# Nanobody mutants against the 5-hydroxyisourate hydrolase of Candidatus Kentron sp. LFY

The target is 5-hydroxyisourate hydrolase from Candidatus Kentron sp. LFY, and the binder is a nanobody. Both chains are numbered sequentially from their first residue.

Target sequence: MMNISVHILDMADGRGATEVPIRLEREISPGQSIVVFVGITLPDGRRMDLLPKKAPMGIYRMIIDSGAYFARRDIVARFPRILITFRADQDVNYHLPVYIGPHAFQTYRGS

Starting nanobody: DVQLQASGGGSVQAGGSLRLSCVASQNLSDSYLRGWYRQVPGSQRERVALIYDTYLRLAGSVEGRFTISRDNAKNSIYLQMNNLKPEDSAVYYCRAKEYKDYWGQGTQVTVSS

Folding the sequences together gives this model.
């Protein structure tokens, strides 16, 4: 069954970025999206099973409020939010690893 | 440079309320990390509340009793302090940070039992 998971890591120490606000959206038409998930990362920086059962295939967008994470740490980050748009077009789990720093971020296809 | 002016401190009985205001000398964007800190003599300054972009957070010791808010049209942030306790007595400082770090001069809050 298709699903989406995310793991947010702090570049400075390689540990999970805890309590990072995230939102997952699905694009339903050009310029229109619906919210699929709203929450925060767990203490290890992870969030699993972001989709409901039988979620449609399509274009999804992960919105990560990385700025909030750094603000709690007294850091004004260059990237207040990170937006990652990706295609979910197969019946697999799409794992999204994201490394965040105050002046850089990195992601790649985890699975 | 940015100047910050904190006001609204005073003396109040335990259980009372105060509202602190911090006015900036110029318009600050939501990209500034802004907040309230407090300090008693002989201790380190501690963060009480922050506001950044759409995010806000209170220290655990004041959560449920204090509220931080802003009015960007008035270049201001506020700290609403309810159900005040003697341990809330301190000098309260407002702060604004982006590249440089700016502090207000402080306003005294005294809570008597």
């Amino acid at each position: 069954m298709m699903n989406i998971s995310v793991h947010i890591l702090d570049m400075a120490d390689g540990r999970g970025a805890t309590e990072v606000p995230i939102r997952l959206e699905r694009e339903i038409s050009p310029g229109q999206s619906i919210v699929v998930f709203v929450g925060i990362t767990l203490p290890d920086g992870r969030r699993m099973d972001l989709l409901p059962k039988k979620a449609p295939m399509g274009i999804y967008r992960m919105i990560i409020d990385s700025g909030a994470y750094f603000a709690r740490r007294d850091i004004v980050a260059r990237f207040p939010r990170i937006l990652i748009t990706f295609r979910a077009d197969q019946d697999v789990n799409y794992h999204l690893p994201v490394y965040i720093g105050p002046h850089a971020f990195q992601t790649y296809r985890g699975s | 440079d940015v100047q910050l002016q904190a006001s609204g401190g005073g003396s109040v009985q335990a259980g009372g309320s105060l509202r602190l205001s911090c006015v900036a000398s110029q318009n600050l964007s939501d990209s500034y990390l802004r907040g309230w800190y407090r300090q008693v003599p002989g201790s380190q300054r501690e963060r009480v509340a922050l506001i950044y972009d759409t995010y806000l957070r209170l220290a655990g010791s004041v959560e449920g009793r204090f509220t931080i808010s802003r009015d960007n049209a008035k270049n201001s942030i506020y700290l609403q302090m309810n159900n005040l306790k003697p341990e809330d007595s301190a000098v309260y400082y407002c702060r604004a940070k982006e590249y440089k770090d700016y502090w207000g001069q402080g306003t005294q809050v005294t809570v008597s039992s």

The structures and the verdicts on binding here are all computed predictions of interface quality, with no experiment behind them.

## Y55V

Tyr55 sits in CDR2 of the nanobody. In the starting design, its ring lies against Ala68 and Arg72, two residues on a helical part of the target. Y55V replaces that large aromatic side chain with a small aliphatic one.

This mutant is predicted to bind much more weakly, so the starting design remains the best design so far. The model gives no reliable placement for Val55, so there are no new contacts to read. A likely reason is lost size: valine has neither the ring to cover Ala68 and Arg72 nor a hydroxyl group.

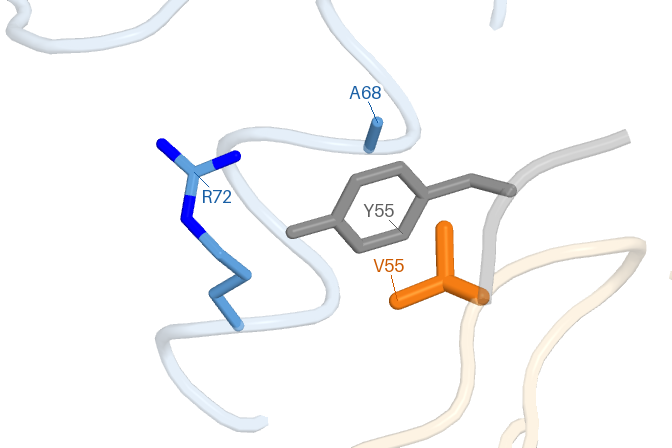
Close-up of Y55V, with the old side chain in gray, the new one in orange and the target's Ala68 and Arg72 in blue. Here and below, any dashes link polar atoms that lie close in one sampled model; the description keeps to bonds found in a majority of the models.

## D53E

Asp53, also in CDR2, forms a salt bridge with the target's Arg81, which lies in a loop. D53E keeps the negative charge and makes the side chain one carbon longer.

The prediction barely moves: this mutant is expected to bind about as well as the best design so far, and it is not carried forward. Glu53 keeps the salt bridge with Arg81 and also touches the target's Pro80. The preserved charge probably explains why so little changes.

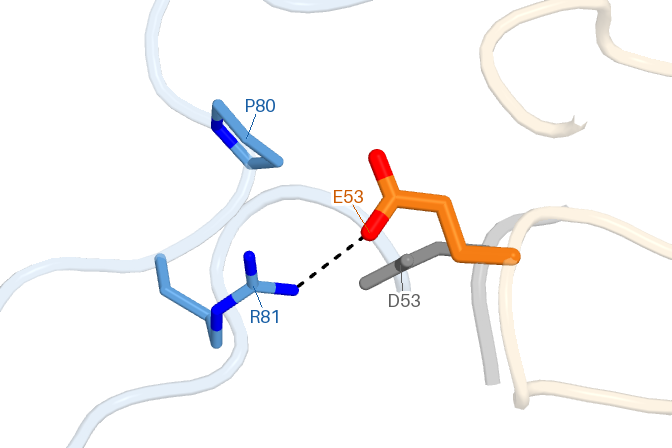
Close-up of D53E with the target's Pro80 and Arg81.

## L33I with R57F

This mutant carries two mutations. Leu33, in CDR1, rests against the target's Ala71, Asp74 and Val76. Arg57, in CDR2, forms a salt bridge with the target's Glu19, but it also lies along Arg72, which has the same positive charge. L33I swaps one aliphatic side chain for another of the same size, while R57F trades a charged chain for an aromatic ring.

The pair is predicted to improve binding, and it becomes the best design so far. Ile33 touches the same three residues as Leu33 did. Phe57 still covers Arg72, now without a charge of its own. Nearby, Tyr52 gains contact with Ala68, while Tyr55 leaves Arg72 for Pro21 and forms a hydrogen bond with Asp65. Arg47, a framework residue, no longer lies against Arg72. Removing the clash of like charges may well help, even at the cost of the Glu19 salt bridge, but the two mutations are not tested separately here.

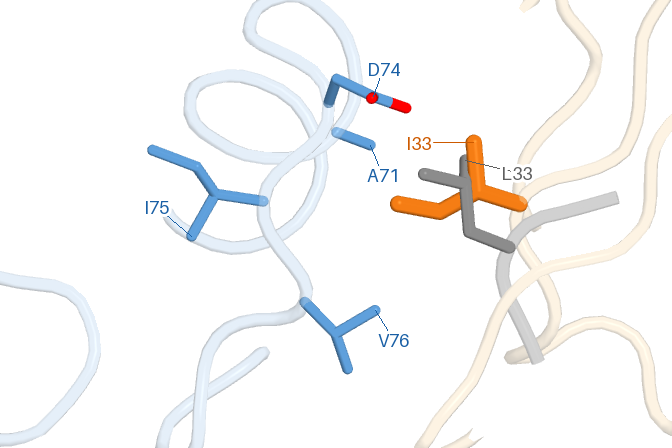
Close-up of L33I with the target's Ala71, Asp74, Ile75 and Val76.

## I33S with Y52H

Ile33 now sits against Ala71, Asp74 and Val76. Tyr52, in CDR2, covers Gly67, Ala68 and Ala71 on the target's helical surface. I33S puts a small polar side chain in CDR1, and Y52H replaces the phenol ring of tyrosine with the smaller, more polar ring of histidine.

This double mutant is expected to be a much weaker binder, and the best design so far is unchanged. Neither new side chain is placed with any confidence, so the contacts cannot show what fails. Both mutations give up nonpolar surface facing a patch rich in alanine, which is a plausible cause, but this mutant cannot say which of them matters more.

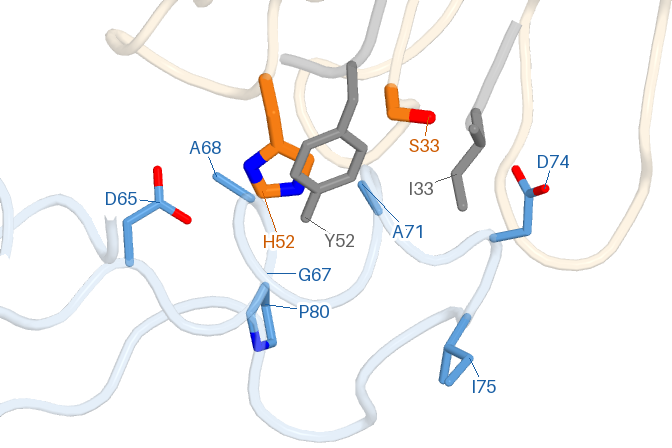
Close-up of Y52H and I33S with the target's Asp65, Gly67, Ala68, Ala71, Asp74, Ile75 and Pro80.

## Y32W

Tyr32 is the CDR1 neighbor of Ile33, yet it has no lasting contact with the target. Y32W exchanges one aromatic side chain for a larger one.

Predicted binding stays about level, and the mutation is not kept. Trp32 makes no lasting contact either. A residue that does not touch the target before or after the change has little direct means of affecting the interface, which fits the flat result.

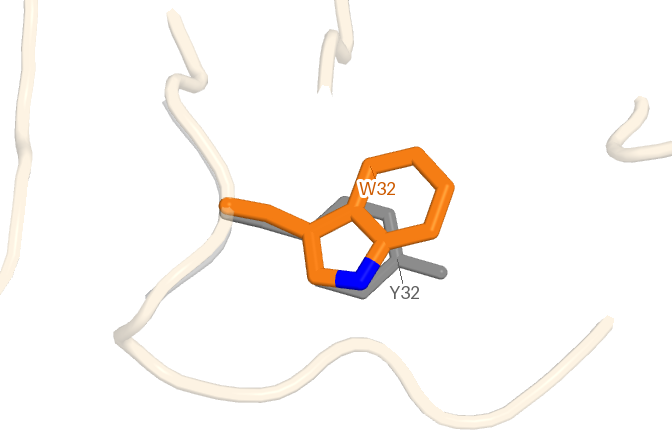
Close-up of Y32W, where no target residue is close enough to be drawn.

## D53F

Asp53 is still present in the best design so far, still paired with the target's Arg81. Where D53E kept the charge, D53F removes it and puts in a large hydrophobic ring.

This mutant, too, is predicted to bind about as well as its parent, and the parent stays in place. Phe53 finds no steady partner on the target, so the salt bridge is gone. Elsewhere, Phe57 picks up contact with Ala71, and the CDR3 residue Lys97 reaches Val76. These small gains may offset the lost charge pair, which in any case does not look indispensable.

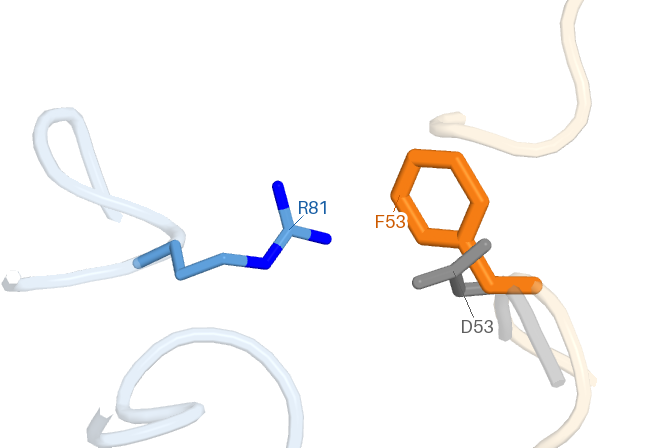
Close-up of D53F with the target's Arg81.

## L50Y

Leu50 lies at the start of CDR2 and only grazes the target's Ala71 and Arg72. L50Y introduces a longer aromatic side chain with a hydroxyl group.

The mutant is expected to be neither a stronger nor a weaker binder, and Leu50 is retained. Tyr50 does make more of the position: it lies against Ala71 and Arg72 and forms a hydrogen bond with the backbone of Arg72. At the same time, Phe57 loses its contact with Arg72. The likeliest reading is a trade, with one aromatic residue taking over a surface that another was already using.

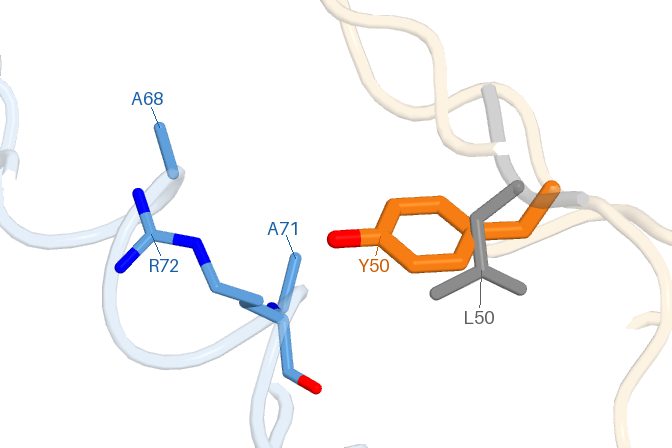
Close-up of L50Y with the target's Ala68, Ala71 and Arg72.

## E98Y

Glu98 sits in CDR3 and makes only slight contact with the target's Val76, a hydrophobic residue in a loop. E98Y replaces a charged side chain with a large aromatic one.

This mutant is predicted to bind more tightly, and it becomes the best design so far, now with Ile33, Phe57 and Tyr98. Tyr98 rests firmly against Val76. An aromatic ring suits a hydrophobic neighbor better than a carboxylate does, and that probably accounts for the gain.

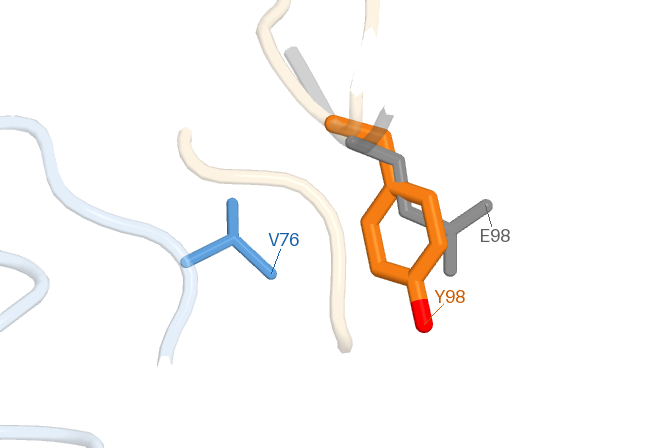
Close-up of E98Y with the target's Val76.

## I33W with Y55I

Ile33 contacts Ala71, Asp74 and Val76. Tyr55 contacts Pro21, Asp65 and Ala68, and it has a hydrogen bond with Asp65. I33W puts a much bulkier side chain in CDR1, while Y55I removes both the ring and the hydroxyl group from CDR2.

Together they are predicted to impair binding severely, and neither is carried forward. The model has no trustworthy position for either new residue. Tryptophan may be too large for the space that isoleucine fills, and isoleucine at 55 cannot form the hydrogen bond with Asp65. The mutations were made together, so the blame cannot be divided.

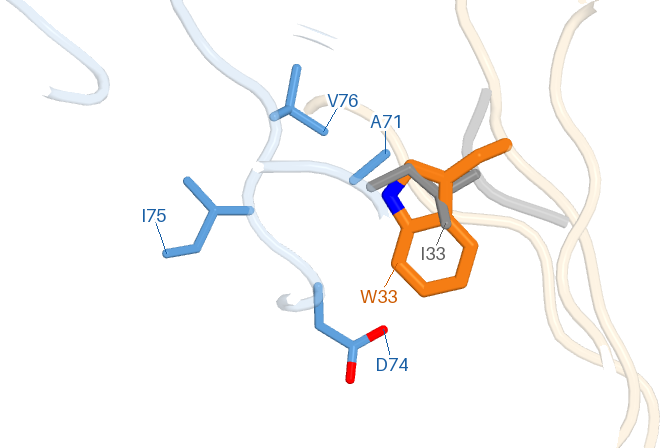
Close-up of I33W, laid onto the earlier design's pose, with the target's Ala71, Asp74, Ile75 and Val76.

## Y52F with R95H

Tyr52 covers Gly67, Ala68 and Ala71. Arg95, at the start of CDR3, forms a salt bridge with the target's Asp74. Y52F removes only a hydroxyl group and keeps the ring. R95H replaces a long, reliably positive side chain with a shorter one that is often uncharged.

The double mutant is expected to be a far weaker binder, so both original residues stay. Again, neither new side chain has a dependable placement. Weakening the charge opposite Asp74 is a reasonable suspect, but the loss of the tyrosine hydroxyl cannot be ruled out.

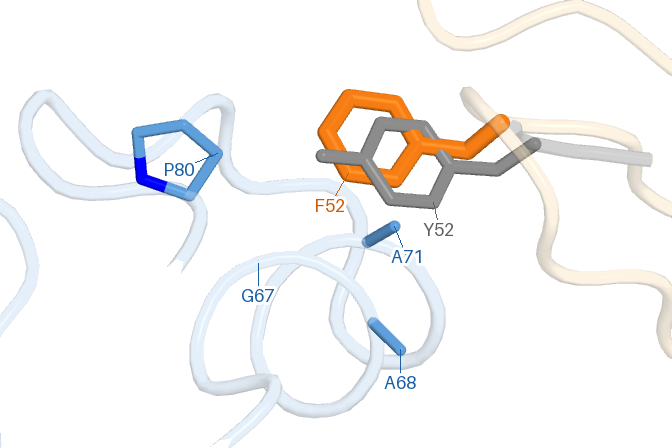
Close-up of Y52F with the target's Gly67, Ala68, Ala71 and Pro80.

## D53E, on the current design

D53E appears a second time, now in a nanobody that also has Ile33, Phe57 and Tyr98. Asp53 still forms its salt bridge with the target's Arg81, and the mutation again lengthens the side chain without changing its charge.

This time the mutant is predicted to improve binding, and Glu53 joins the best design so far. Glu53 forms the same salt bridge with Arg81 that Asp53 did. The listed contacts therefore do not explain the gain. The longer side chain may simply fit better with the changed surroundings, but that is a guess.

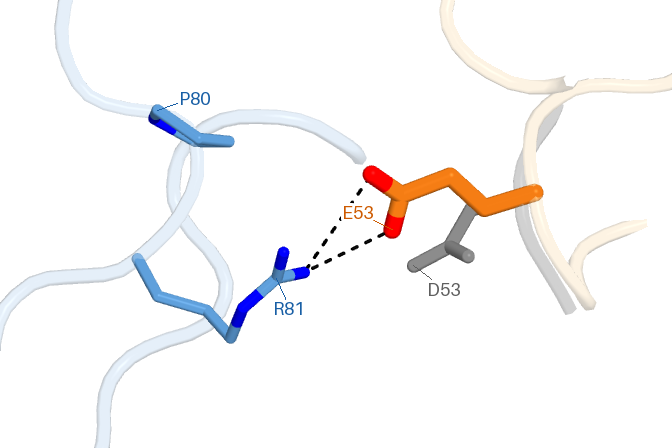
Close-up of D53E with the target's Pro80 and Arg81.

## R95L

Arg95 still pairs with the target's Asp74. R95L keeps some of the bulk but removes the charge entirely.

On its own, this mutation is predicted to weaken binding greatly, and Arg95 stays. Leu95 has no steady contact with the target, and Lys97 loses its hydrogen bond to the backbone of Asp74. Phe57 gains contact with Ala71 and Lys97 with Val76, but this does not rescue the prediction. A hydrophobic side chain cannot answer the negative charge of Asp74, which is the probable cause.

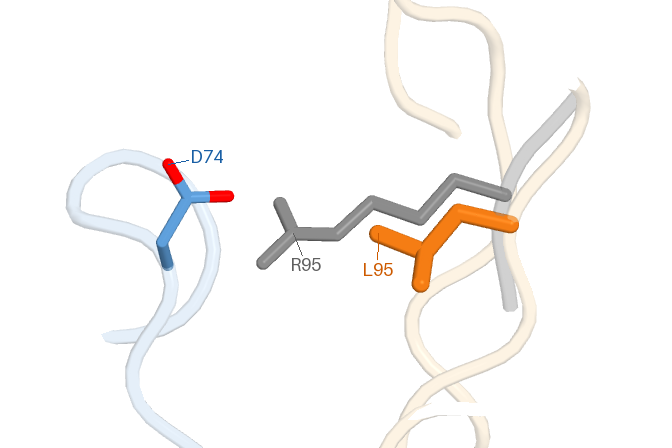
Close-up of R95L with the target's Asp74.

## Y52Q

Tyr52 keeps its place over Gly67, Ala68 and Ala71. Y52Q replaces the ring with a flexible, polar chain, with no other mutation alongside.

The mutant is expected to be a much weaker binder, and the best design so far keeps Tyr52. Gln52 makes only faint contact with Gly67, Ala71 and Val76. The damage spreads through CDR2: Glu53 loses its salt bridge with Arg81, and Tyr55 gives up Pro21 and its hydrogen bond with Asp65, finding Ala71 instead. Glutamine probably offers too little nonpolar surface to hold this loop against the helical patch.

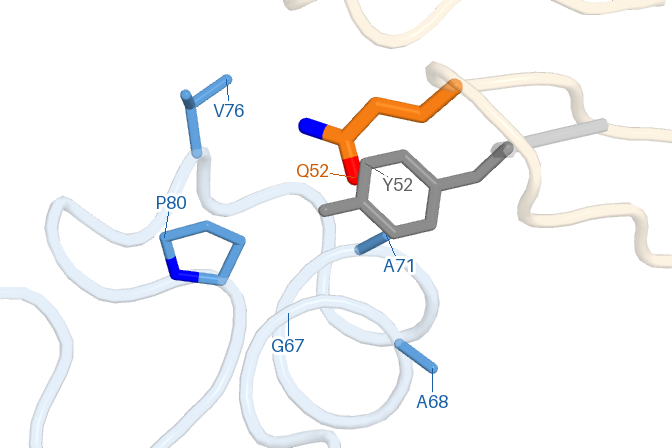
Close-up of Y52Q with the target's Gly67, Ala68, Ala71, Val76 and Pro80.

## Y52S with Y99D

Tyr52 is changed once more, this time together with Tyr99, a CDR3 residue that has a hydrogen bond with the target's Arg78. Y52S leaves a very small polar side chain, and Y99D replaces a ring with a short, negatively charged group.

This pair is predicted to bind much more weakly and is dropped. Neither Ser52 nor Asp99 keeps a steady contact, and the whole nanobody shifts on the target. The Glu53 salt bridge is lost, as are the contacts of Tyr55 with Pro21 and its hydrogen bond with Asp65. Tyr55 moves to Ala71 and Arg72, and Thr54 meets Pro80. The loss of two large side chains likely loosens the original arrangement, though their shares cannot be separated.

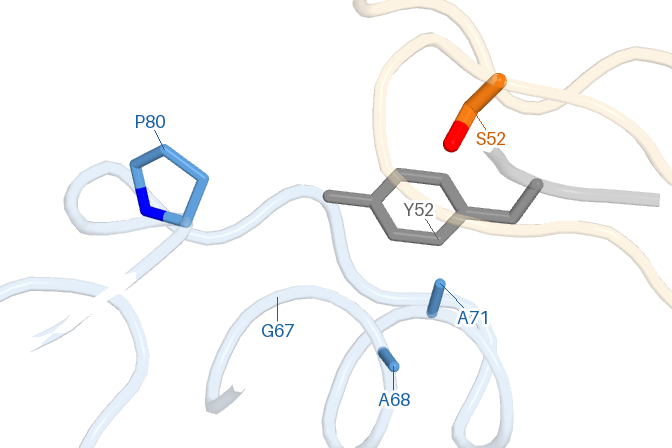
Close-up of Y52S with the target's Gly67, Ala68, Ala71 and Pro80.

## F57R with Y99D

Phe57 lies against the target's Arg72, and Tyr99 has its hydrogen bond with Arg78. F57R restores the arginine of the starting nanobody, and Y99D is the same CDR3 change as in the previous mutant.

Binding is predicted to be weaker, and the best design so far does not change. Arg57 regains its salt bridge with Glu19 but again sets a positive charge beside Arg72. Asp99 makes no steady contact, and Tyr55 turns from Asp65 to Arg72, losing its hydrogen bond. Like charges at 57 may contribute, as may the missing Tyr99, and this mutant cannot tell them apart.

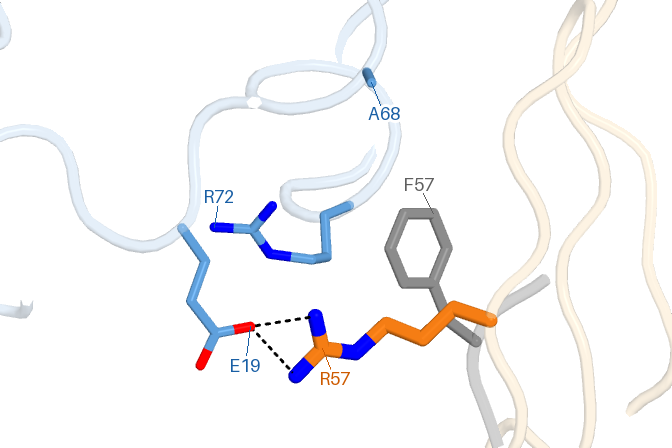
Close-up of F57R with the target's Glu19, Ala68 and Arg72.

## F57Q

Here Phe57, still against Arg72, is changed alone. F57Q gives a side chain that is polar like arginine but uncharged, so no like charge faces Arg72.

The mutant is expected to be a weaker binder, and Phe57 is kept. Gln57 still touches Arg72, but Tyr55 again leaves Asp65, hydrogen bond included, for Arg72. Avoiding the like charge is evidently not enough in the model; the aromatic ring itself seems to be worth something here.

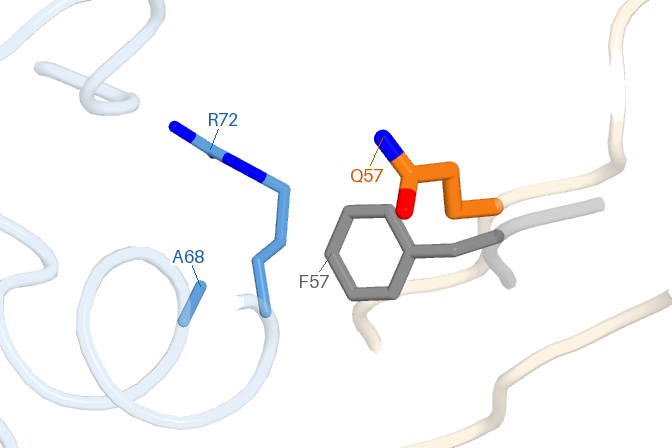
Close-up of F57Q with the target's Ala68 and Arg72.

## I33S

Ile33 now touches Ala71, Asp74, Ile75 and Val76. I33S, seen earlier beside Y52H, is made here by itself.

Predicted binding is about the same, so the best design so far stands. Ser33 has no lasting contact with the target, and Lys97 loses its hydrogen bond to the backbone of Asp74, while Tyr99 gains contact with Val76. That new contact may partly compensate, but it is surprising that losing so many contacts costs so little, and the contacts do not fully explain it.

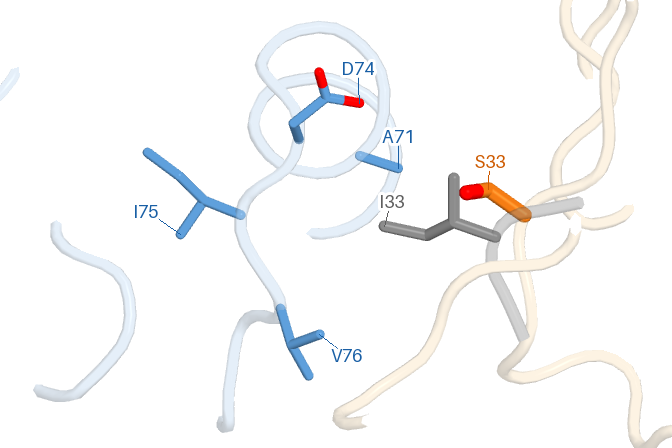
Close-up of I33S with the target's Ala71, Asp74, Ile75 and Val76.

## The final design

The overall best design combines L33I, D53E, R57F and E98Y, and it is predicted to bind much more tightly than the starting nanobody.

Final nanobody: DVQLQASGGGSVQAGGSLRLSCVASQNLSDSYIRGWYRQVPGSQRERVALIYETYLFLAGSVEGRFTISRDNAKNSIYLQMNNLKPEDSAVYYCRAKYYKDYWGQGTQVTVSS

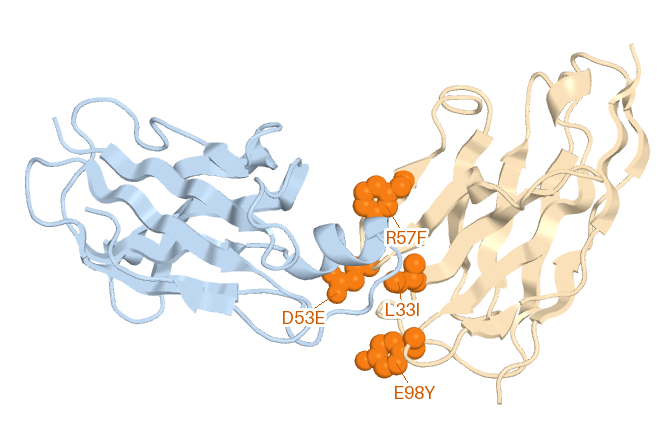
The whole final complex, with the target in pale blue, the binder in pale orange and the side chains that differ from the start as orange spheres.

## What this target wants from a binder

The predictions favor a broad aromatic side chain at position 52, over the target's Gly67, Ala68 and Ala71. Glutamine alone is costly there, and histidine and serine fail in company with other mutations. Whether the hydroxyl of Tyr52 matters is open, because phenylalanine was tried only together with R95H. Tyr55 also looks important: valine alone does badly, and isoleucine does badly alongside I33W. Its ring and its hydrogen bond with Asp65 are both worth keeping.

Position 95 calls for a positive charge facing Asp74. Leucine is clearly unfavorable, and histidine is doubtful. Position 57, beside Arg72, favors phenylalanine. Glutamine is predicted to be worse, and arginine brings a like charge, though its return was tested only with Y99D. Position 98 favors an aromatic ring against Val76 over a carboxylate.

Other positions are more forgiving. Glutamate at 53 can pair with Arg81, but its benefit appears only in the later design, and phenylalanine was tolerated in an earlier one. Isoleucine at 33 makes many contacts, yet serine is predicted to do about as well, so that position is a poor place to expect large gains; tryptophan there remains doubtful. Changes at 32 and 50 make little difference. Tyr99 is best left alone, since aspartate appears only in weaker pairs, though its own effect is never isolated.

In short, the predictions favor aromatic side chains over the helical patch and Val76, with a positive charge for Asp74. They advise against small or polar replacements at 52 and 55, and against placing a positive charge next to Arg72 at 57.